Scientist: How does a small protein grip a site that mixes an exposed strand edge, nonpolar patches and scattered charges? The target is a DUF4304 domain-containing protein from a Planctomycetota bacterium.

Target sequence: MARDQRLDATFDGLLRVAGFLGRPPTWHRSVPVGLHVVNLRKSQFGNQYYVNFGIYVAELGDLAAPKAHQCHFNSRADVHDPADERLWKHVLDLDRPMEPEARAQSLDALLQRSLIQPLDRLRSLDDLRRAHVEGWLPGGLMTKSLRNYLDAGQVP

Starting minibinder: MTIKELIKEFNIEDFSDVAELVKDKMSDDFVIAVEPPESEAQKDFLLDSLVIKLNSLQGIDDDDDDD

This is the structural model for those sequences.
Amino acid sequence: MARDQRLDATFDGLLRVAGFLGRPPTWHRSVPVGLHVVNLRKSQFGNQYYVNFGIYVAELGDLAAPKAHQCHFNSRADVHDPADERLWKHVLDLDRPMEPEARAQSLDALLQRSLIQPLDRLRSLDDLRRAHVEGWLPGGLMTKSLRNYLDAGQVP
Amino acid sequence: MTIKELIKEFNIEDFSDVAELVKDKMSDDFVIAVEPPESEAQKDFLLDSLVIKLNSLQGIDDDDDDD
């Protein structure tokens, strides 16, 4: 099933502005903790897309260009903010008719508030510890090594 | 394996079923980071993660990650 080239190009442009490098379907950004990873994942059976992301902790691993699911923390943009969950699915369903420019503008707004802004708050290991202690780390999956590291930093 | 096949094979109905399956199939590597209030997005993300894990164990690559 072929990927939509316009959607890929839209994401490439938007992510490059945020300091990501690479090309569809996966981009990386170097940050103090290691790497931020974004993956524009296509559903197997339709024209629905999802925005996966990961945080790769350089102290815990040595992959140069990890995939999102290889990261020590990985999740999906629509998991972070339930209020935007329906909008994400709507805008990223390419079987839904939508003017290309309107789709791109909606994606820009969603990416900024549900992906880029949260990732900008998670650039260092200290940021991850703070988010963990304060209880706003996005839902998702975390390696046991990262969980142990974050829990060990928790002092009553 | 697809998400629909996973749901049928393991009789998955709600988040608790998904969380138990993650615990059973992925706990050597991963834990669920935070359990927010019930959300369909989190359930769907975990289901997709399970499919990726199970396909990897069977040597089936995810085409979207081939770049």

Colleague: The starting binder pairs its strand with target G140 and M142, rests its own F45 against target N74, S75, R76 and L141, and offers acidic side chains to target R41. All structures and binding changes here are computed, not measured.

Scientist: Is the T2V/A41K/D48F/D67Y variant worse at binding than the starting design?

Colleague: Yes, it is predicted to be far worse, with no reliable pose. Originally, binder A41 nestles against target D78, V79 and E85, while binder D48 and D67 form salt bridges with target R41 and R23. Crowding and lost charge pairs are plausible causes.

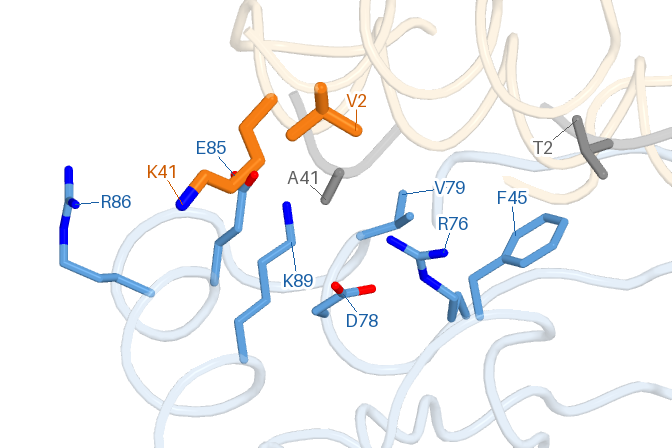
A41K and T2V laid onto the earlier pose near target F45, D78, V79 and E85, with old side chains gray, new ones orange and target residues blue. These views use one predicted model apiece and draw its polar contacts as dashes; a bond that most other predictions lack is treated as absent in the text.

Scientist: Could you help me understand how P37R/D48E/D64N affects recognition of the target?

Colleague: Predicted recognition improves, making this the current lead. Binder R37 hydrogen-bonds to the backbone of target V79, where proline had no steady contact. The longer E48 keeps the bridge to target R41 and also reaches R76 and N52. Binder position 64, previously peripheral, now hydrogen-bonds to target R3, N39 and K42. Any of these could contribute.

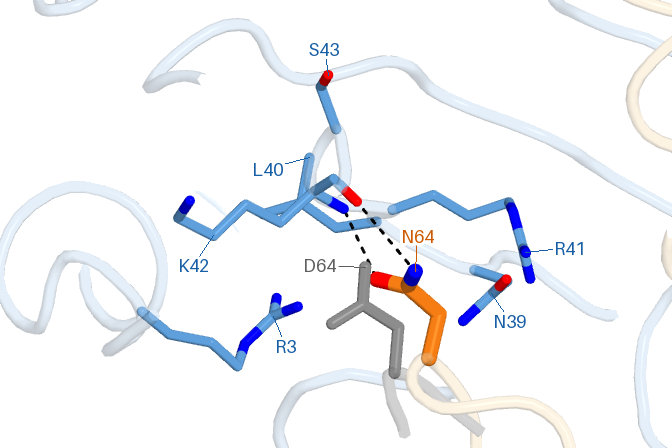
D64N beside target R3, N39, R41 and K42.

Scientist: Is S27D/D65Y deleterious to binding?

Colleague: No, it is predicted to be neutral, so neither change is kept. Binder D27 adds a salt bridge to target K144, and binder Y65 extends its contacts from target K67 to N39 and H69. Those additions bring no evident benefit.

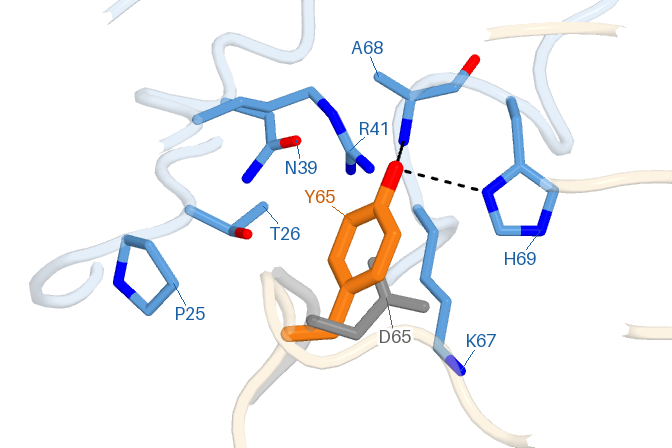
D65Y beside target N39, K67 and H69.

Scientist: Should V31I/R37K/D44L/L46I be considered a gain-of-binding variant?

Colleague: No, it loses predicted binding and is dropped. Binder I31 keeps its backbone pairing but stops packing against target M142 and K144, and binder K37 loses arginine's bond to target V79. Binder L44's new contact with target Y50 apparently cannot compensate, while I46 still meets target L141.

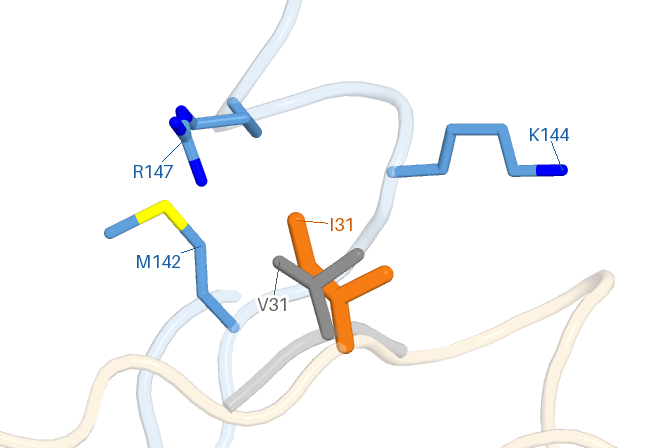
V31I beside target M142, K144 and R147.

Scientist: Does F30Y/D44S bind worse than the current lead?

Colleague: No, they are comparable in the predictions, and the lead stays. Binder Y30 retains phenylalanine's packing, while its hydroxyl reaches the backbone of target H69 and C71. Binder S44 hydrogen-bonds to target R76, which aspartate only grazed.

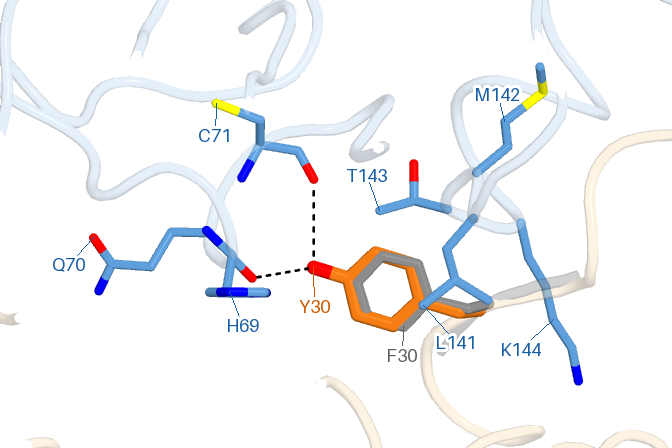
F30Y beside target H69, C71 and L141 to T143.

Scientist: What does F45I/N64W do to recognition?

Colleague: Predicted recognition suffers badly, so both are discarded. Binder I45 still touches target S75 and R76 but loses N74, G140 and L141, suggesting that it covers less surface than the flat ring. Binder W64 packs against target R41 and Q44 but gives up asparagine's hydrogen bonds.

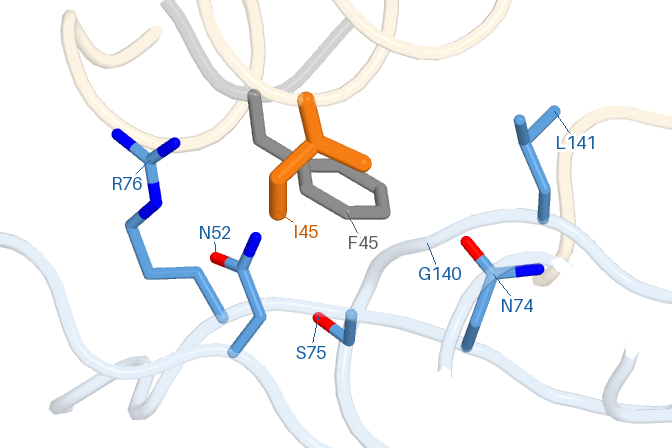
F45I beside target N74, S75, R76, G140 and L141.

Scientist: Is R37W/E40D/D62L/D65N deleterious?

Colleague: Yes, severely so in the predictions, and the lead is unchanged. Binder W37 loses the bond to target V79, and binder D40 sits near the like charge of target E85. Binder L62 forfeits the salt bridge to target R41, although neighbouring D63 picks one up. Binder N65 lets go of target K67.

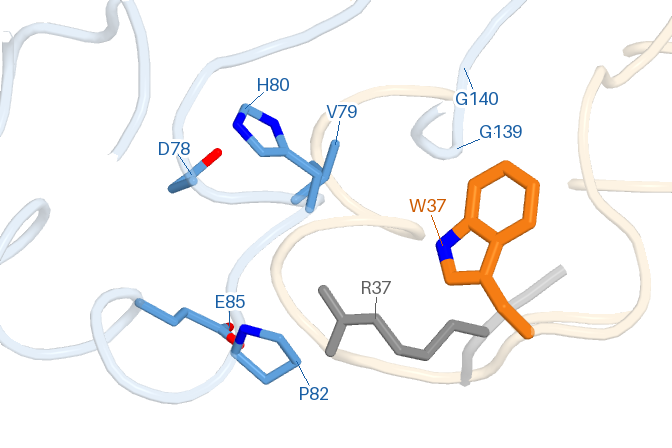
R37W beside target V79, G139 and G140.

Scientist: Does K4R/L46Q/E48R/I52T gain binding?

Colleague: No, it is predicted to lose a great deal and is set aside. Binder R48 replaces salt bridges with a positive charge beside target R76, which probably repels it. Binder R4 and Q46 lose their packing against target F45 and L141, respectively, while binder T52 still touches target H69.

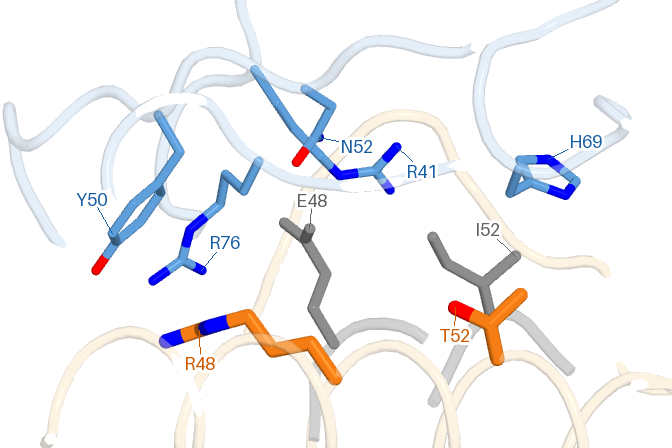
E48R and I52T beside target R41, H69 and R76.

Scientist: Is A41R/D44E/F45I/E48Q a worse binder than the current lead?

Colleague: Yes, far worse by prediction, with no dependable pose, so it goes no further. The lead suggests possible reasons: arginine is bulky for binder A41's spot against target D78 and E85, isoleucine removes binder F45's ring, and glutamine lacks the charge that pairs binder E48 with target R41 and R76.

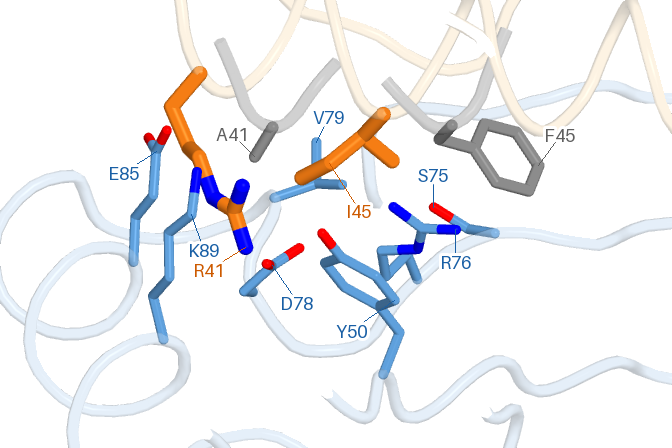
A41R and F45I laid onto the earlier pose near target S75, R76, D78 and E85.

Scientist: How does V34R/D65G affect recognition?

Colleague: It looks essentially the same in the predictions, so the lead holds. Binder R34 trades valine's packing against target G139 for backbone bonds to target G135 and L137. Binder G65 loses contact with target K67, suggesting that this contact is dispensable.

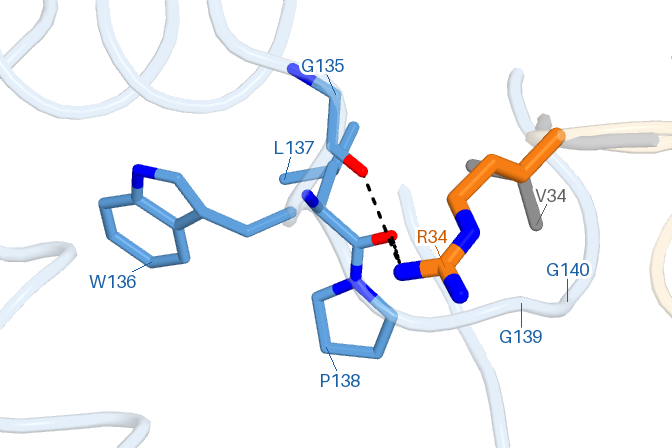
V34R beside target G135, L137 and G139.

Scientist: Does V34N/D67N harm binding?

Colleague: No, it is predicted to be advantageous and becomes the current lead. Binder N34 hydrogen-bonds to the backbone of target H132, W136 and L137 while packing against G135, L137 and P138. A compact amide may fit this stretch better than valine. Binder position 67 goes from no steady contact to brushing target K67, though its share cannot be separated.

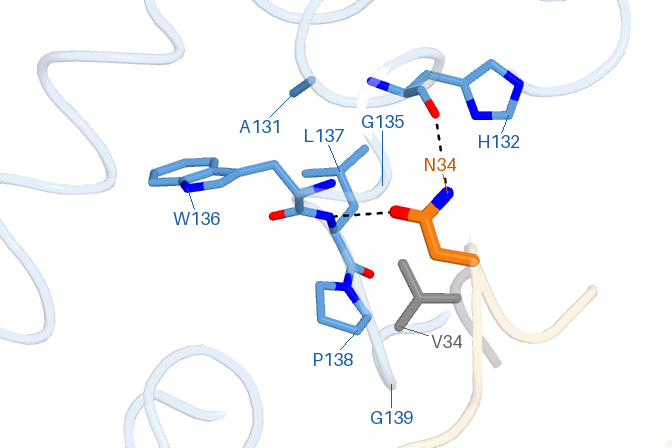
V34N beside target H132 and G135 to P138.

Scientist: Would you call E48H/I52T a gain-of-binding variant?

Colleague: No, predicted binding falls sharply, and it is not kept. Binder H48 only skims target R41 and R76, losing glutamate's salt bridges and its bond to target N52. Binder T52 still meets target H69, so the missing acid is the likelier cause, although binder I3 and K4 also release target F45.

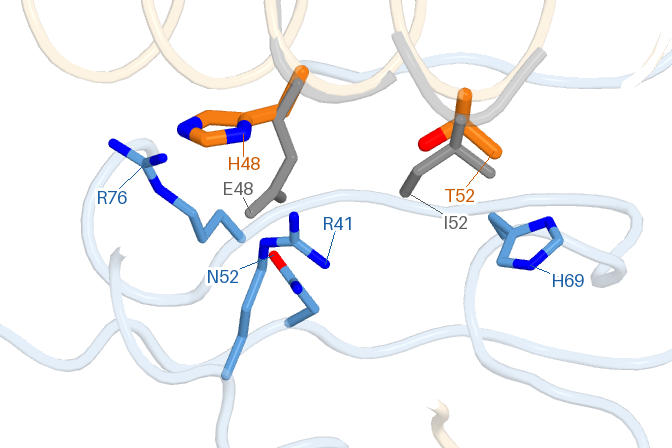
E48H and I52T beside target R41, N52, H69 and R76.

Scientist: Is N34Y/F45Y/N64W worse than the current lead?

Colleague: Yes, it is predicted to bind far worse, so the lead remains. Binder Y34 and W64 keep some packing but lose the asparagines' hydrogen bonds. Binder Y45 gains bonds to target H69, N74 and S75, yet leaves G140 and L141. Large rings may be poor substitutes for those small amides.

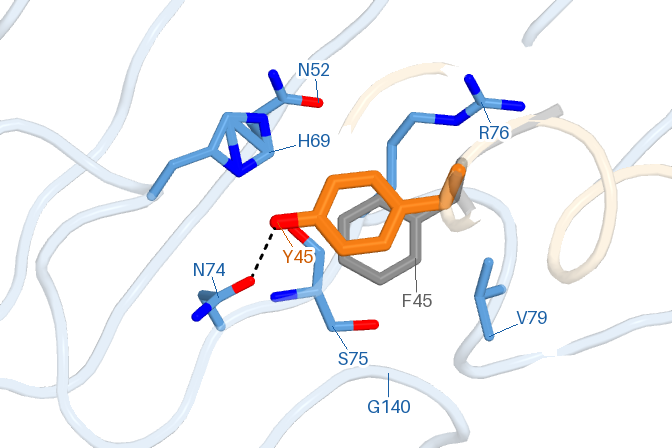
F45Y beside target H69, N74, S75 and G140.

Scientist: Can you explain the effect of D29L/A33N/E48K/D66R on recognition?

Colleague: Predicted recognition suffers, and the variant is dropped. The pose shifts, with binder D28 and F30 taking over backbone bonds to target K144 and M142, while binder L29 instead packs against target L141 and T143. Binder N33 loses alanine's packing and backbone pairing, perhaps for lack of room. Binder K48 puts positive charge near target R76, and position 66 stays peripheral.

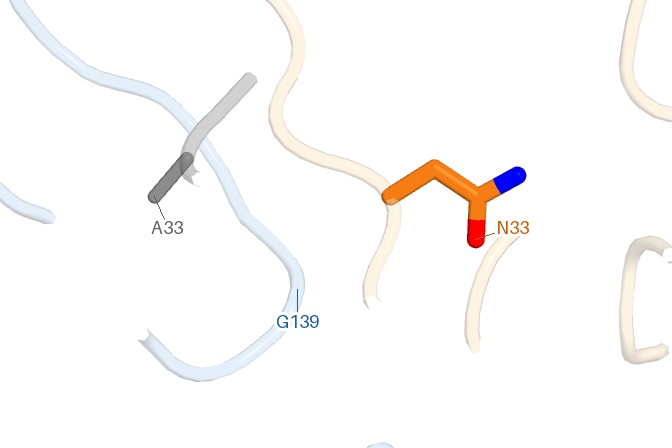
A33N near target G139, with the old binder laid onto the new pose.

Scientist: Is R37Y/D66M/N67H detrimental?

Colleague: No, the prediction is neutral, and nothing carries forward. Binder Y37 preserves arginine's bond to the backbone of target V79, so a hydrogen-bond donor may matter more here than charge. Binder M66 and H67 remain at the fringe, like their predecessors.

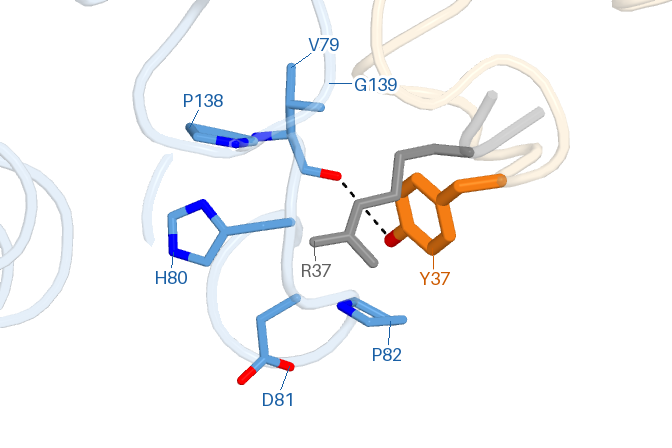
R37Y beside target V79, H80 and P82.

Scientist: Does S27G/F30Y/A41S/D66L count as a gain of binding?

Colleague: Yes, it gains predicted binding and becomes the current lead. Binder S41 stays small while adding hydrogen bonds to target D78 and R76, and binder R37 now bridges to target E85. Binder G27 keeps the backbone bond to target K144, and L66 makes no steady contact. Binder Y30 reaches the backbone of target H69 but packs less widely. Since F30Y also appeared in a neutral variant, serine is a plausible but unproven contributor.

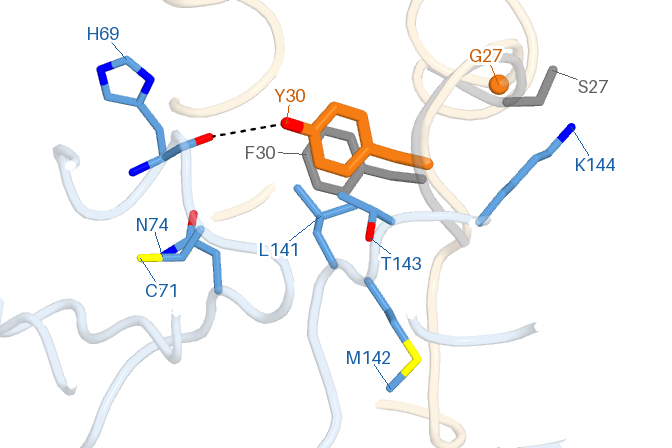
F30Y and S27G beside target H69, T143 and K144.

Scientist: Does D28K/Q42M bind worse than the current lead?

Colleague: No, it is predicted to bind better, and both changes are kept. Binder position 28 still only grazes target K144, and binder M42 lies against target V79 as glutamine did. Methionine may suit that nonpolar neighbour, but the contacts do not explain the gain.

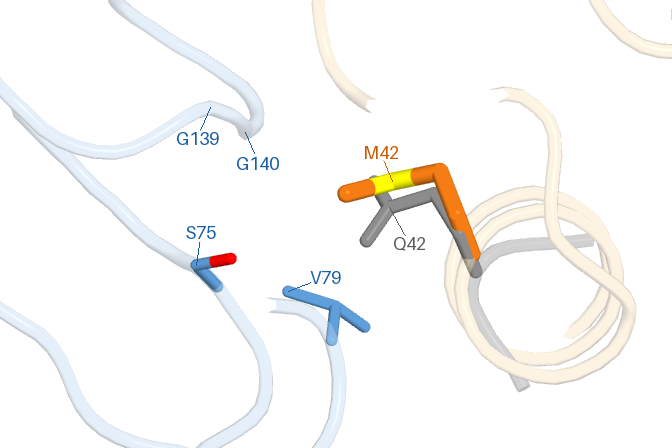
Q42M beside target V79, G139 and G140.

Scientist: Which design is best overall?

Colleague: That last one, with a confidently modelled interface and predicted binding far better than the start. It carries S27G/D28K/F30Y/V34N/P37R/A41S/Q42M/D48E/D64N/D66L/D67N.

Final sequence: MTIKELIKEFNIEDFSDVAELVKDKMGKDYVIANEPRESESMKDFLLESLVIKLNSLQGIDDDNDLN

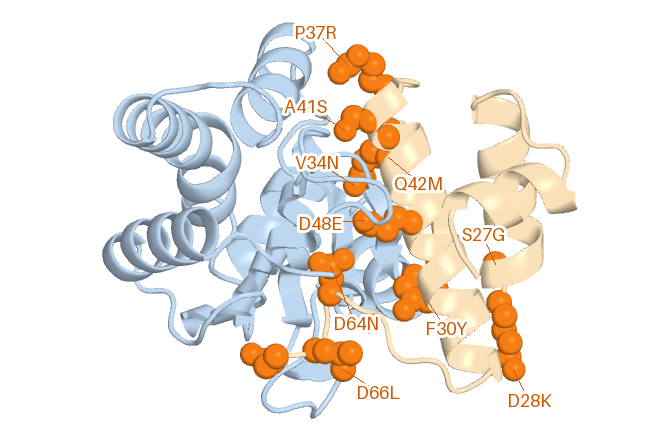
The final complex, with the target pale blue, the binder pale orange and side chains that differ from the start as orange spheres.

Scientist: So what does this target want from a binder?

Colleague: Because changes came in groups, individual preferences are inferences. The predictions favor a strand with binder V31 and a small A33 pairing along target M142 and G140. They favor phenylalanine at binder 45, beside leucine at 46, to cover the patch around target L141. Acids suit binder 48 and 62 facing target R41, with glutamate at 48 also reaching R76. Asparagines suit binder 34 and 64 near exposed target backbone, as do a hydrogen-bond donor at 37, serine at 41 and perhaps methionine at 42. Binder positions 65 and 66 look tolerant. The predictions argue against removing or reversing the charge at binder 48, replacing phenylalanine at 45, placing long basic side chains at 41, or putting bulky rings at 34 and 64.